# Side-chain swaps in a minibinder against KdsC

The target was 3-deoxy-D-manno-octulosonate 8-phosphate phosphatase KdsC from a Thiotrichaceae bacterium.

Target sequence: MATLEQKMQVIKLIILDVDGVMTDGTVIYNADGHESKGFNTQDGFGINMAQKAGLRFGALMGRVSKAVERRIHDLKFDFYKSGQLYKVEHIKAMISESGLSPEQVLYMGDDIADLACAPHVGIFVAPTNAQSRVREKTEWITNANGGSGAVREMINTLLAVQGVLDEVEASFLSQT

Starting binder sequence: MPKPDLSPAQAKRRRAEATREAREAYERGELSDAKLEALVARLREEGLASKRYQPFLIYLLAYFRPLMRR

Structure prediction before any mutation:
Amino acid sequence: MATLEQKMQVIKLIILDVDGVMTDGTVIYNADGHESKGFNTQDGFGINMAQKAGLRFGALMGRVSKAVERRIHDLKFDFYKSGQLYKVEHIKAMISESGLSPEQVLYMGDDIADLACAPHVGIFVAPTNAQSRVREKTEWITNANGGSGAVREMINTLLAVQGVLDEVEASFLSQT
Amino acid sequence: MPKPDLSPAQAKRRRAEATREAREAYERGELSDAKLEALVARLREEGLASKRYQPFLIYLLAYFRPLMRR
Repeated sequence: MATLEQKMQVIKLIILDVDGVMTDGTVIYNADGHESKGFNTQDGFGINMAQKAGLRFGALMGRVSKAVERRIHDLKFDFYKSGQLYKVEHIKAMISESGLSPEQVLYMGDDIADLACAPHVGIFVAPTNAQSRVREKTEWITNANGGSGAVREMINTLLAVQGVLDEVEASFLSQT
Repeated sequence: MPKPDLSPAQAKRRRAEATREAREAYERGELSDAKLEALVARLREEGLASKRYQPFLIYLLAYFRPLMRR
């Protein structure tokens, strides 16, 4: 049986739930009825770092949101599907489209619908503010909350285990 | 017997302290695999033993070991 560290070594695709992972799970309705969401900027930079290291990104969300579509576009994710409460079919489709095996995929989620995807990926990760039922069944729980650096924390750990974090950080610091 | 987990605030502080401790030892040329492993063992004894903190402990090892080999 592969250790968590061994599983981290082979990840090439990171698929993220949005609400409660990339955000704190709060939905704000503006006076005109449009939805707003808060995204963490350190998560965004972490995503850019992982992409520089060759990792690809996808997002899967049960809601439809123009704010999320803009964020996904700005971050240049490879895969995105919204409006899907039952996520297993869509995770499988994303993995198939990627050409990767399930063992090369990490999924990060915070609720029961996300936990249903765990048997179909190499690693399932939950933020510390995930539902307790999810945390109880999850080997990797971040110390940061969703929307408050959980994605960045996961990325830093993953890149360090893959042996590329120092190189990626240095490339931004040295302007080479 | 595992000790109770630290509170979230205590754990955040302790992790920051551990990272700083390892970095300072590295900068002084005093960090070794044995000392890094001893730090990790100590962190487990201090309340970071549950699986919730395993990824942080993995991160410490994965980050500092390559630096010591340069």

Nothing was measured in a laboratory; every structure and outcome came from computational prediction.

## Arginine 23 to glutamate, tyrosine 63 to arginine

In the binder, Arg23 on helix 1 had no stable target contact, while Tyr63 on helix 3 rested against the target's Leu165. The candidate ranked better than the starting design and became the template for further swaps. Arg63 still met Leu165 and added salt bridges to the target's Asp166 and Glu169, whereas Glu23 touched nothing consistently. Pairing with that acidic patch probably explained the gain, although the swaps were not separated.

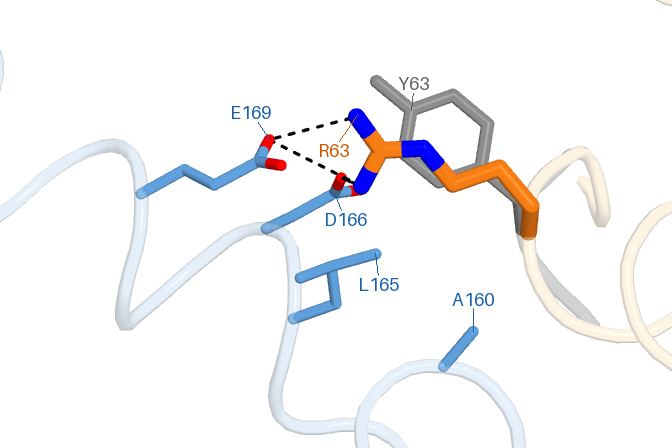
Tyrosine 63 to arginine near target Ala160, Leu165, Asp166 and Glu169, with the old side chain gray, the new one orange and target residues blue. Only one of the repeated predictions is pictured each time, with dashes for its possible hydrogen bonds; the text follows the consensus of the predictions, so the two can differ.

## Lysine 51 to arginine, alanine 62 to isoleucine, arginine 63 to histidine, arginine 70 to glutamate

On helix 3, Lys51 lay against target Glu139, Ala62 against Ala160 and Val161, and Arg63 against Leu165 and the acidic patch; the binder's terminal Arg70 had no regular partner. This candidate ranked far worse and could not be placed reliably. Lost positive charge or crowding at position 62 may have contributed.

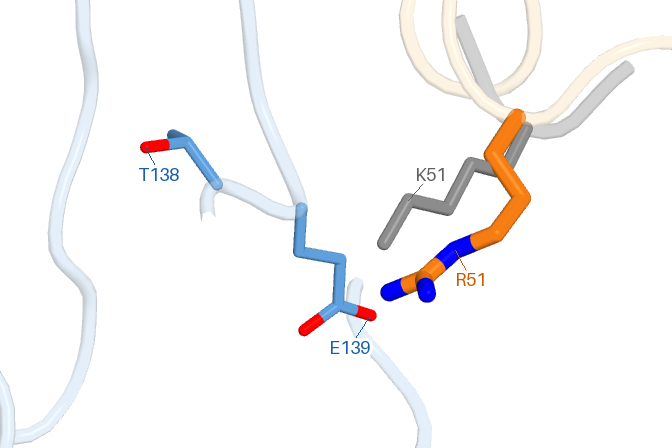
Lysine 51 to arginine, overlaid on the earlier pose, beside target Thr138 and Glu139.

## Tyrosine 59 to tryptophan

Tyr59, midway along helix 3, nestled against Asn156, Thr157 and Ala160 of a target helix. The swap was expected to reduce affinity sharply. No dependable binding arrangement emerged, suggesting that the site suited tyrosine's shape and hydroxyl group better than a broader double ring.

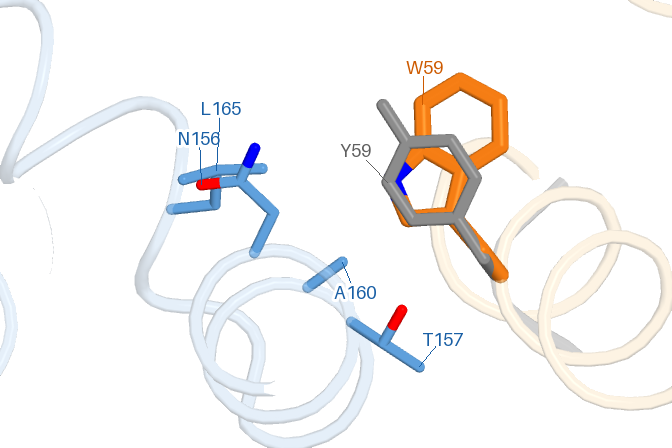
Tyrosine 59 to tryptophan among target Asn156, Thr157, Ala160 and Leu165.

## Arginine 15 to leucine, arginine 52 to lysine, tyrosine 59 to methionine, arginine 65 to glutamate

Arg15 on helix 1 hydrogen-bonded to target Asn143. On helix 3, Arg52 hydrogen-bonded to target Thr128 near the like-charged Arg135, Tyr59 occupied its helical site, and Arg65 had no lasting contact. The candidate ranked far worse, and its position was uncertain. Losing the tyrosine ring was a plausible cause, but any of the swaps could have mattered.

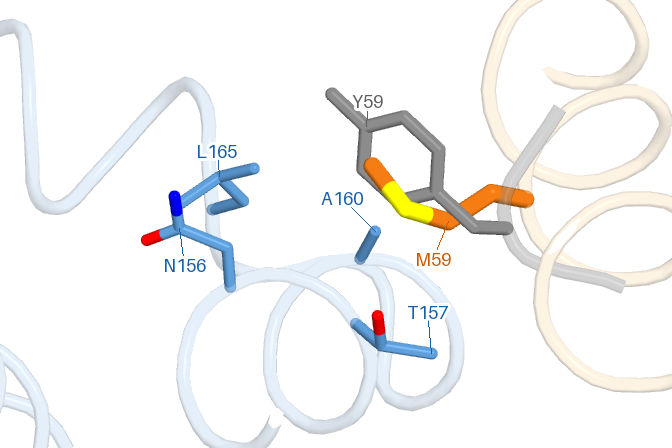
Tyrosine 59 to methionine beside target Asn156, Thr157, Ala160 and Leu165.

## Arginine 52 to histidine, tyrosine 53 to asparagine, tyrosine 59 to phenylalanine, alanine 62 to glutamate

All four sat on helix 3, where Arg52 bonded to target Thr128, Tyr53 grazed Asn143, and Tyr59 and Ala62 shared the surface around Ala160. Together the swaps were expected to reduce affinity. Without a trustworthy pose, the missing hydroxyl at 59 and a charge facing nonpolar residues at 62 remained only possible explanations.

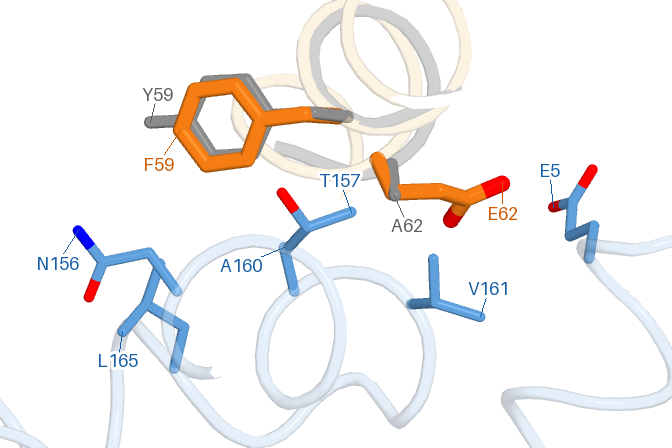
Tyrosine 59 to phenylalanine and alanine 62 to glutamate, with target Glu5, Asn156, Thr157, Ala160, Val161 and Leu165.

## Proline 66 to alanine

Pro66 sat late in helix 3 without a stable target contact. The candidate ranked far better and became the template.

Ala66 only brushed target Gly163, but contacts shifted elsewhere. The binder's Lys51 gained a hydrogen bond to the Thr138 backbone, Tyr53 settled against Asn143, and Arg63 moved from Leu165 onto Asp166. Its Arg15 lost the hydrogen bond to Asn143, and Ala62 left Ala160. Proline cannot donate a backbone hydrogen bond, so a small, helix-favoring replacement probably let helix 3 seat better.

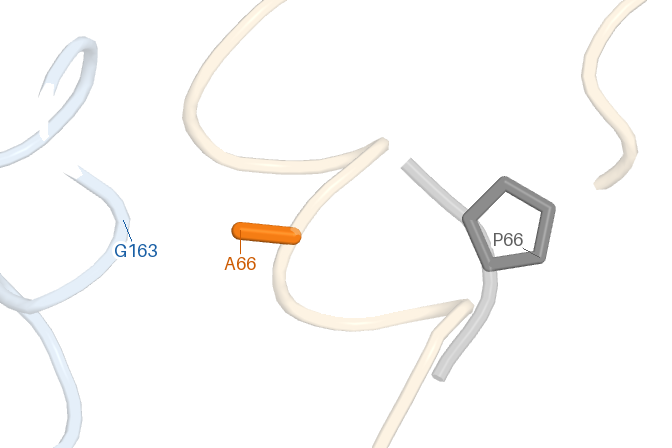
Proline 66 to alanine near target Gly163, with the old binder overlaid on the new pose.

## Alanine 62 to methionine, alanine 66 to leucine

These helix 3 alanines met target Val161 and, lightly, Gly163. Enlarging both was expected to reduce affinity greatly. The binder had no well-defined placement, perhaps because bulky side chains held the helix away from the target.

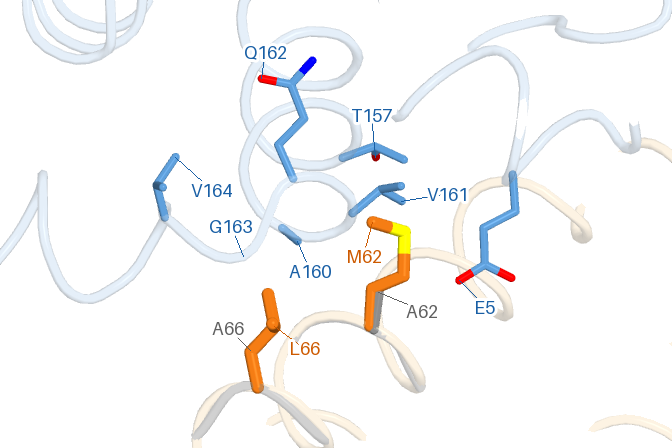
Alanine 62 to methionine and alanine 66 to leucine, overlaid on the earlier pose, with target Glu5, Thr157 and Ala160 through Val164.

## Lysine 12 to arginine, arginine 15 to methionine, threonine 19 to aspartate, alanine 49 to glycine

Of the three helix 1 residues, only Arg15 held a target contact, with Asn143; Ala49, in a binder loop, had none. The candidate ranked better, and all four swaps entered the template. Met15 stayed against Asn143, Arg12 just reached it, and Asp19 and Gly49 remained unengaged, while the binder's Lys51 lost its backbone hydrogen bond. These contacts did not explain the gain.

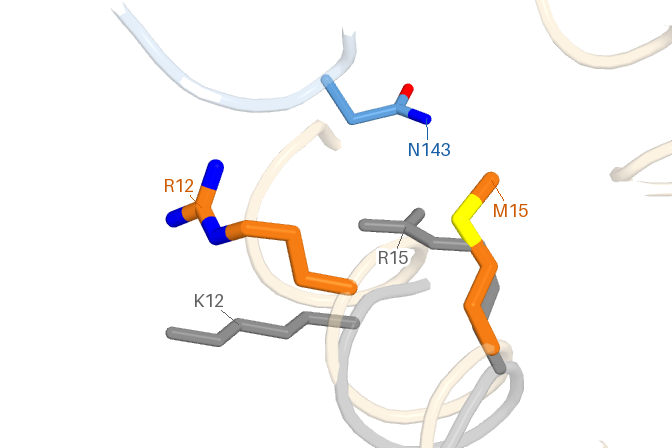
Arginine 15 to methionine and lysine 12 to arginine beside target Asn143.

## Lysine 51 to tyrosine, proline 55 to isoleucine

Early in helix 3, Lys51 skimmed target Glu139 and Pro55 lay on Trp140. The pair ranked far worse. Tyr51 leaned on Glu139, and Ile55 reached the target's Leu4 and Thr157 as well as Trp140. However, the binder's Arg52 lost Thr128 and Ile141, and Ile58 lost Leu4. The added bulk seemed to displace neighboring contacts.

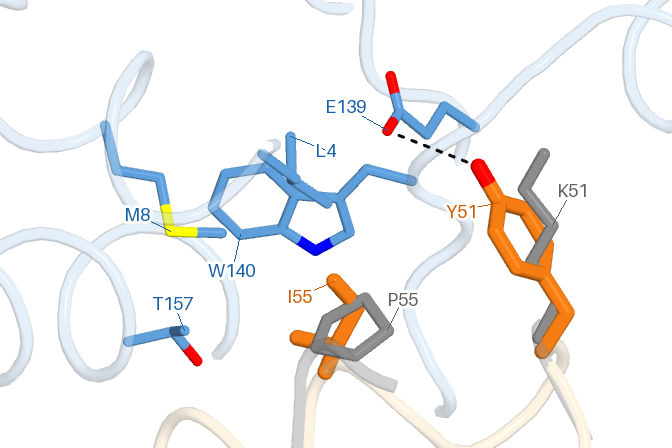
Proline 55 to isoleucine and lysine 51 to tyrosine, with target Leu4, Met8, Glu139, Trp140 and Thr157.

## Arginine 63 to alanine

Arg63 on helix 3 lay against target Asp166 and formed a salt bridge with it. A large reduction in affinity was expected from this single swap. Ala63 scarcely reached target Ala160. The binder's Ala62 regained Ala160 and Arg70 took up Asp166, but neither apparently replaced a long, charged side chain anchored on the helix.

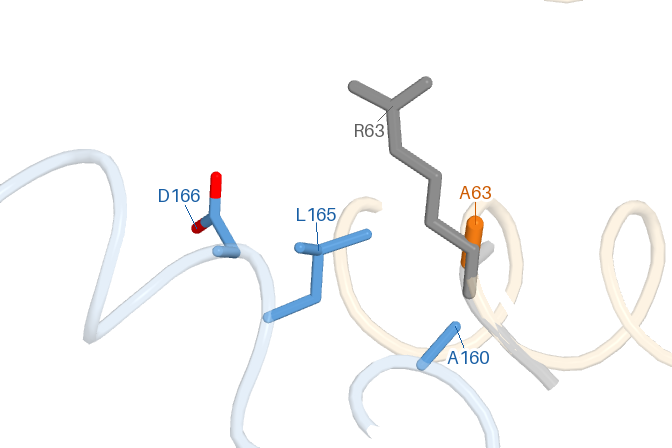
Arginine 63 to alanine near target Ala160, Leu165 and Asp166.

## Tyrosine 59 to arginine, arginine 70 to lysine

Tyr59 covered target Asn156, Thr157 and Ala160, and the terminal Arg70 now formed a salt bridge with target Glu167. This candidate ranked far worse. Arg59 kept Asn156 and Thr157 but missed Ala160, Lys70 held no partner, and the binder's Arg52 slipped off Ile141. Poorer packing and the lost charge pair could both have counted.

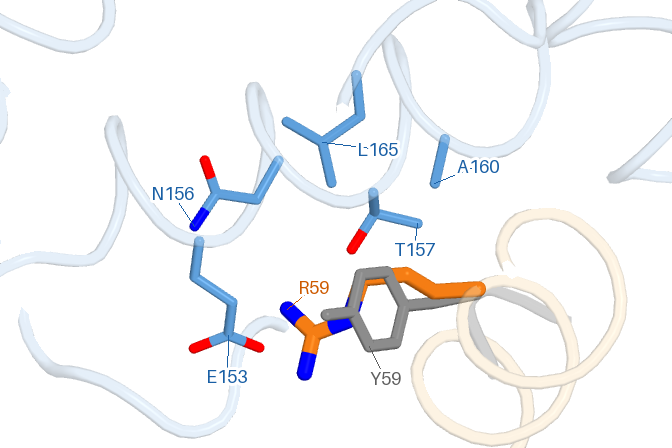
Tyrosine 59 to arginine among target Glu153, Asn156, Thr157, Ala160 and Leu165.

## Tyrosine 59 to isoleucine, arginine 63 to lysine

One helical turn apart, Tyr59 and Arg63 engaged the target's Asn156–Ala160 surface and Asp166, respectively. Predicted affinity fell steeply, and no reliable complex emerged. Lysine retained the charge, so the loss may have reflected the missing ring, arginine's broader hydrogen bonding, or both.

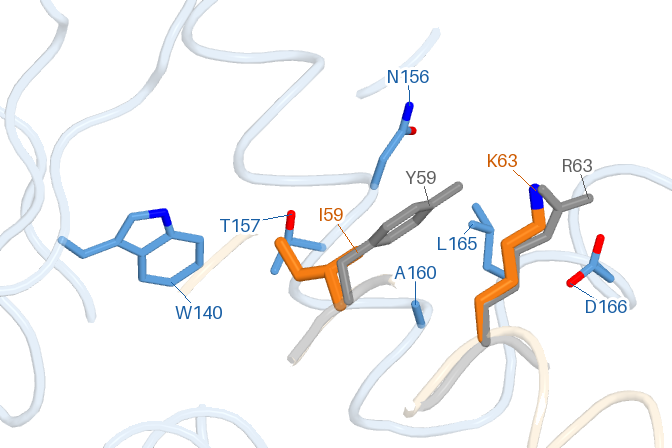
Tyrosine 59 to isoleucine and arginine 63 to lysine, overlaid on the earlier pose, with target Trp140, Asn156, Thr157, Ala160, Leu165 and Asp166.

## Arginine 52 to glutamine

Arg52, early in helix 3, hydrogen-bonded to target Thr128 and rested on Ile141. The ranking was essentially unchanged, and the template was kept. Gln52 only grazed the target's Ile141 and Asn143, so the hydrogen bond appeared dispensable.

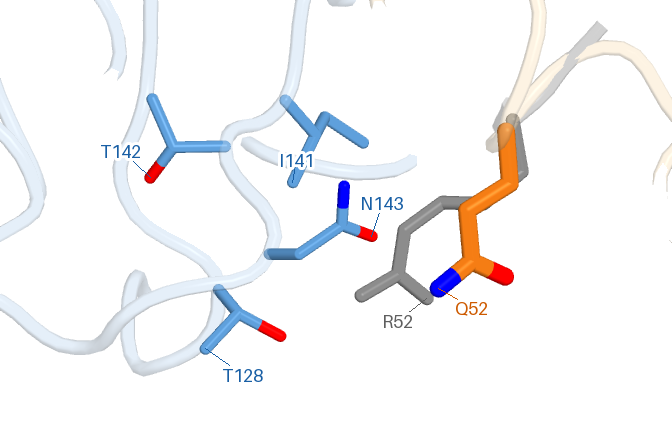
Arginine 52 to glutamine beside target Thr128, Ile141, Thr142 and Asn143.

## Isoleucine 58 to arginine, arginine 63 to leucine, alanine 66 to valine, leucine 67 to methionine

Along helix 3, Ile58 met target Leu4 and Glu5, Ala66 brushed Gly163, and Arg63 and Leu67 both touched Asp166. The candidate ranked far worse, with its placement unresolved. Removing the salt bridge at 63 probably contributed, as the earlier alanine swap there suggested.

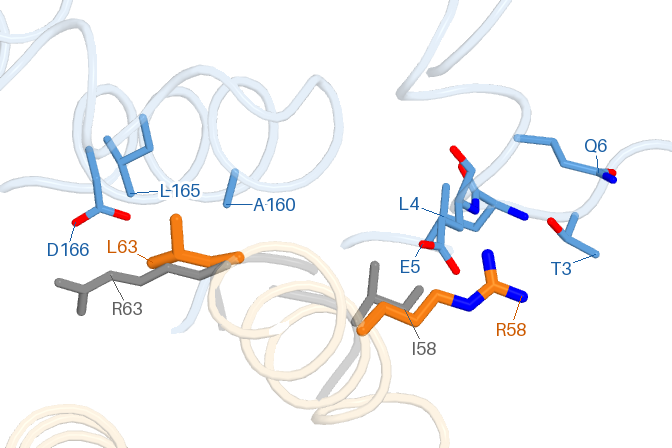
Arginine 63 to leucine and isoleucine 58 to arginine, overlaid on the earlier pose, with target Thr3 through Gln6, Ala160, Leu165 and Asp166.

## Glutamate 37 to arginine

Glu37 on helix 2 had no consistent target contact. Expected affinity stayed about the same, and the swap was not retained. Arg37 likewise found no partner, presumably being too distant for its charge to matter.

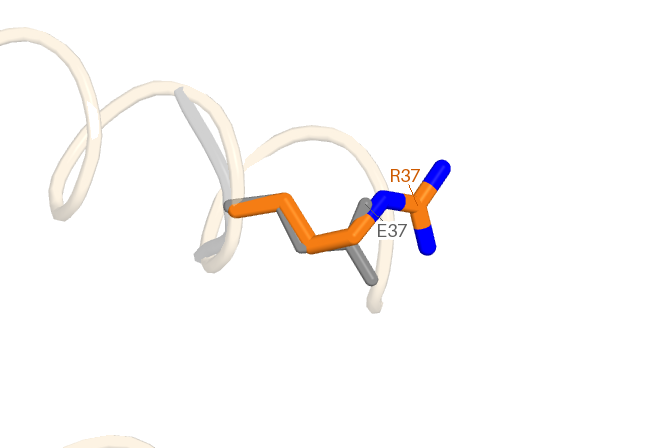
Glutamate 37 to arginine, with no target residue close enough to draw.

## Arginine 12 to glutamine, tyrosine 53 to lysine, proline 55 to valine, alanine 62 to valine

Arg12 on helix 1 and Tyr53 on helix 3 lightly touched target Asn143, while Pro55 met Trp140 and Ala62 met Val161. The combination ranked far worse. Each replacement kept its partner, and Gln12 also brushed target Ala144. Yet the binder's Ile58 lost Leu4, Tyr59 lost Asn156, and Arg52 approached the target's like-charged Arg135. The branched valines may have shifted the helix.

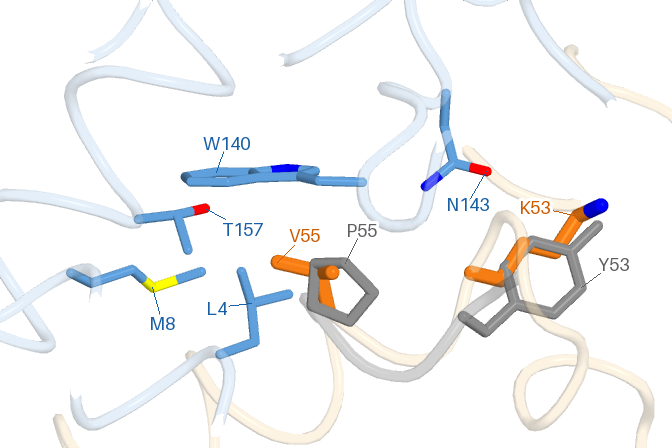
Proline 55 to valine and tyrosine 53 to lysine, with target Leu4, Met8, Trp140, Asn143 and Thr157.

## The resulting design and the target's preferences

The best design carried Arg12, Met15, Asp19, Glu23, Gly49, Arg63 and Ala66. It ranked far better than the start, with a confidently predicted interface.

Final binder sequence: MPKPDLSPAQARRRMAEADREAEEAYERGELSDAKLEALVARLREEGLGSKRYQPFLIYLLARFRALMRR

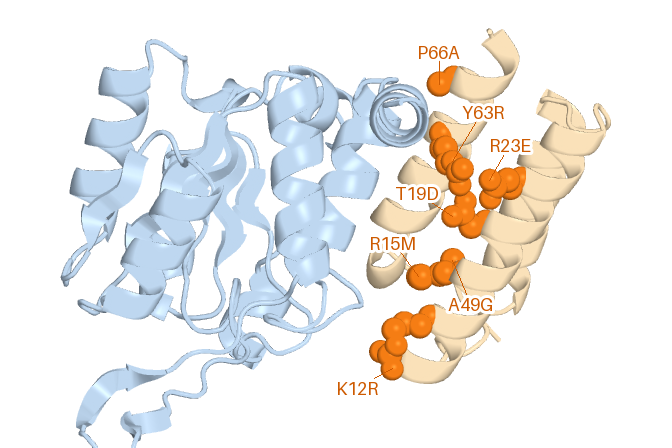
The final complex, with the target pale blue, the binder pale orange and side chains differing from the start as orange spheres.

The predictions favored an interface carried by the binder's helix 3. Single swaps gave the firmest support to tyrosine at 59 against target Asn156, Thr157 and Ala160, arginine at 63 paired with Asp166, and helix-friendly alanine at 66 in place of proline.

Combined swaps suggested, less certainly, keeping compact Pro55 on target Trp140, nonpolar Ile58 by Leu4 and Glu5, small Ala62 on Val161, and positive Arg70 by Glu167. The binder's Leu67 and Met15 added packing against Asp166 and Asn143, respectively, while position 52 tolerated glutamine and position 37 a charge reversal.

The changes to avoid were replacing Tyr59, removing the positive charge at 63, and probably adding bulk at 55, 62 or beyond alanine at 66. Extra local contacts brought no predicted benefit when the rest of the helix lost its fit.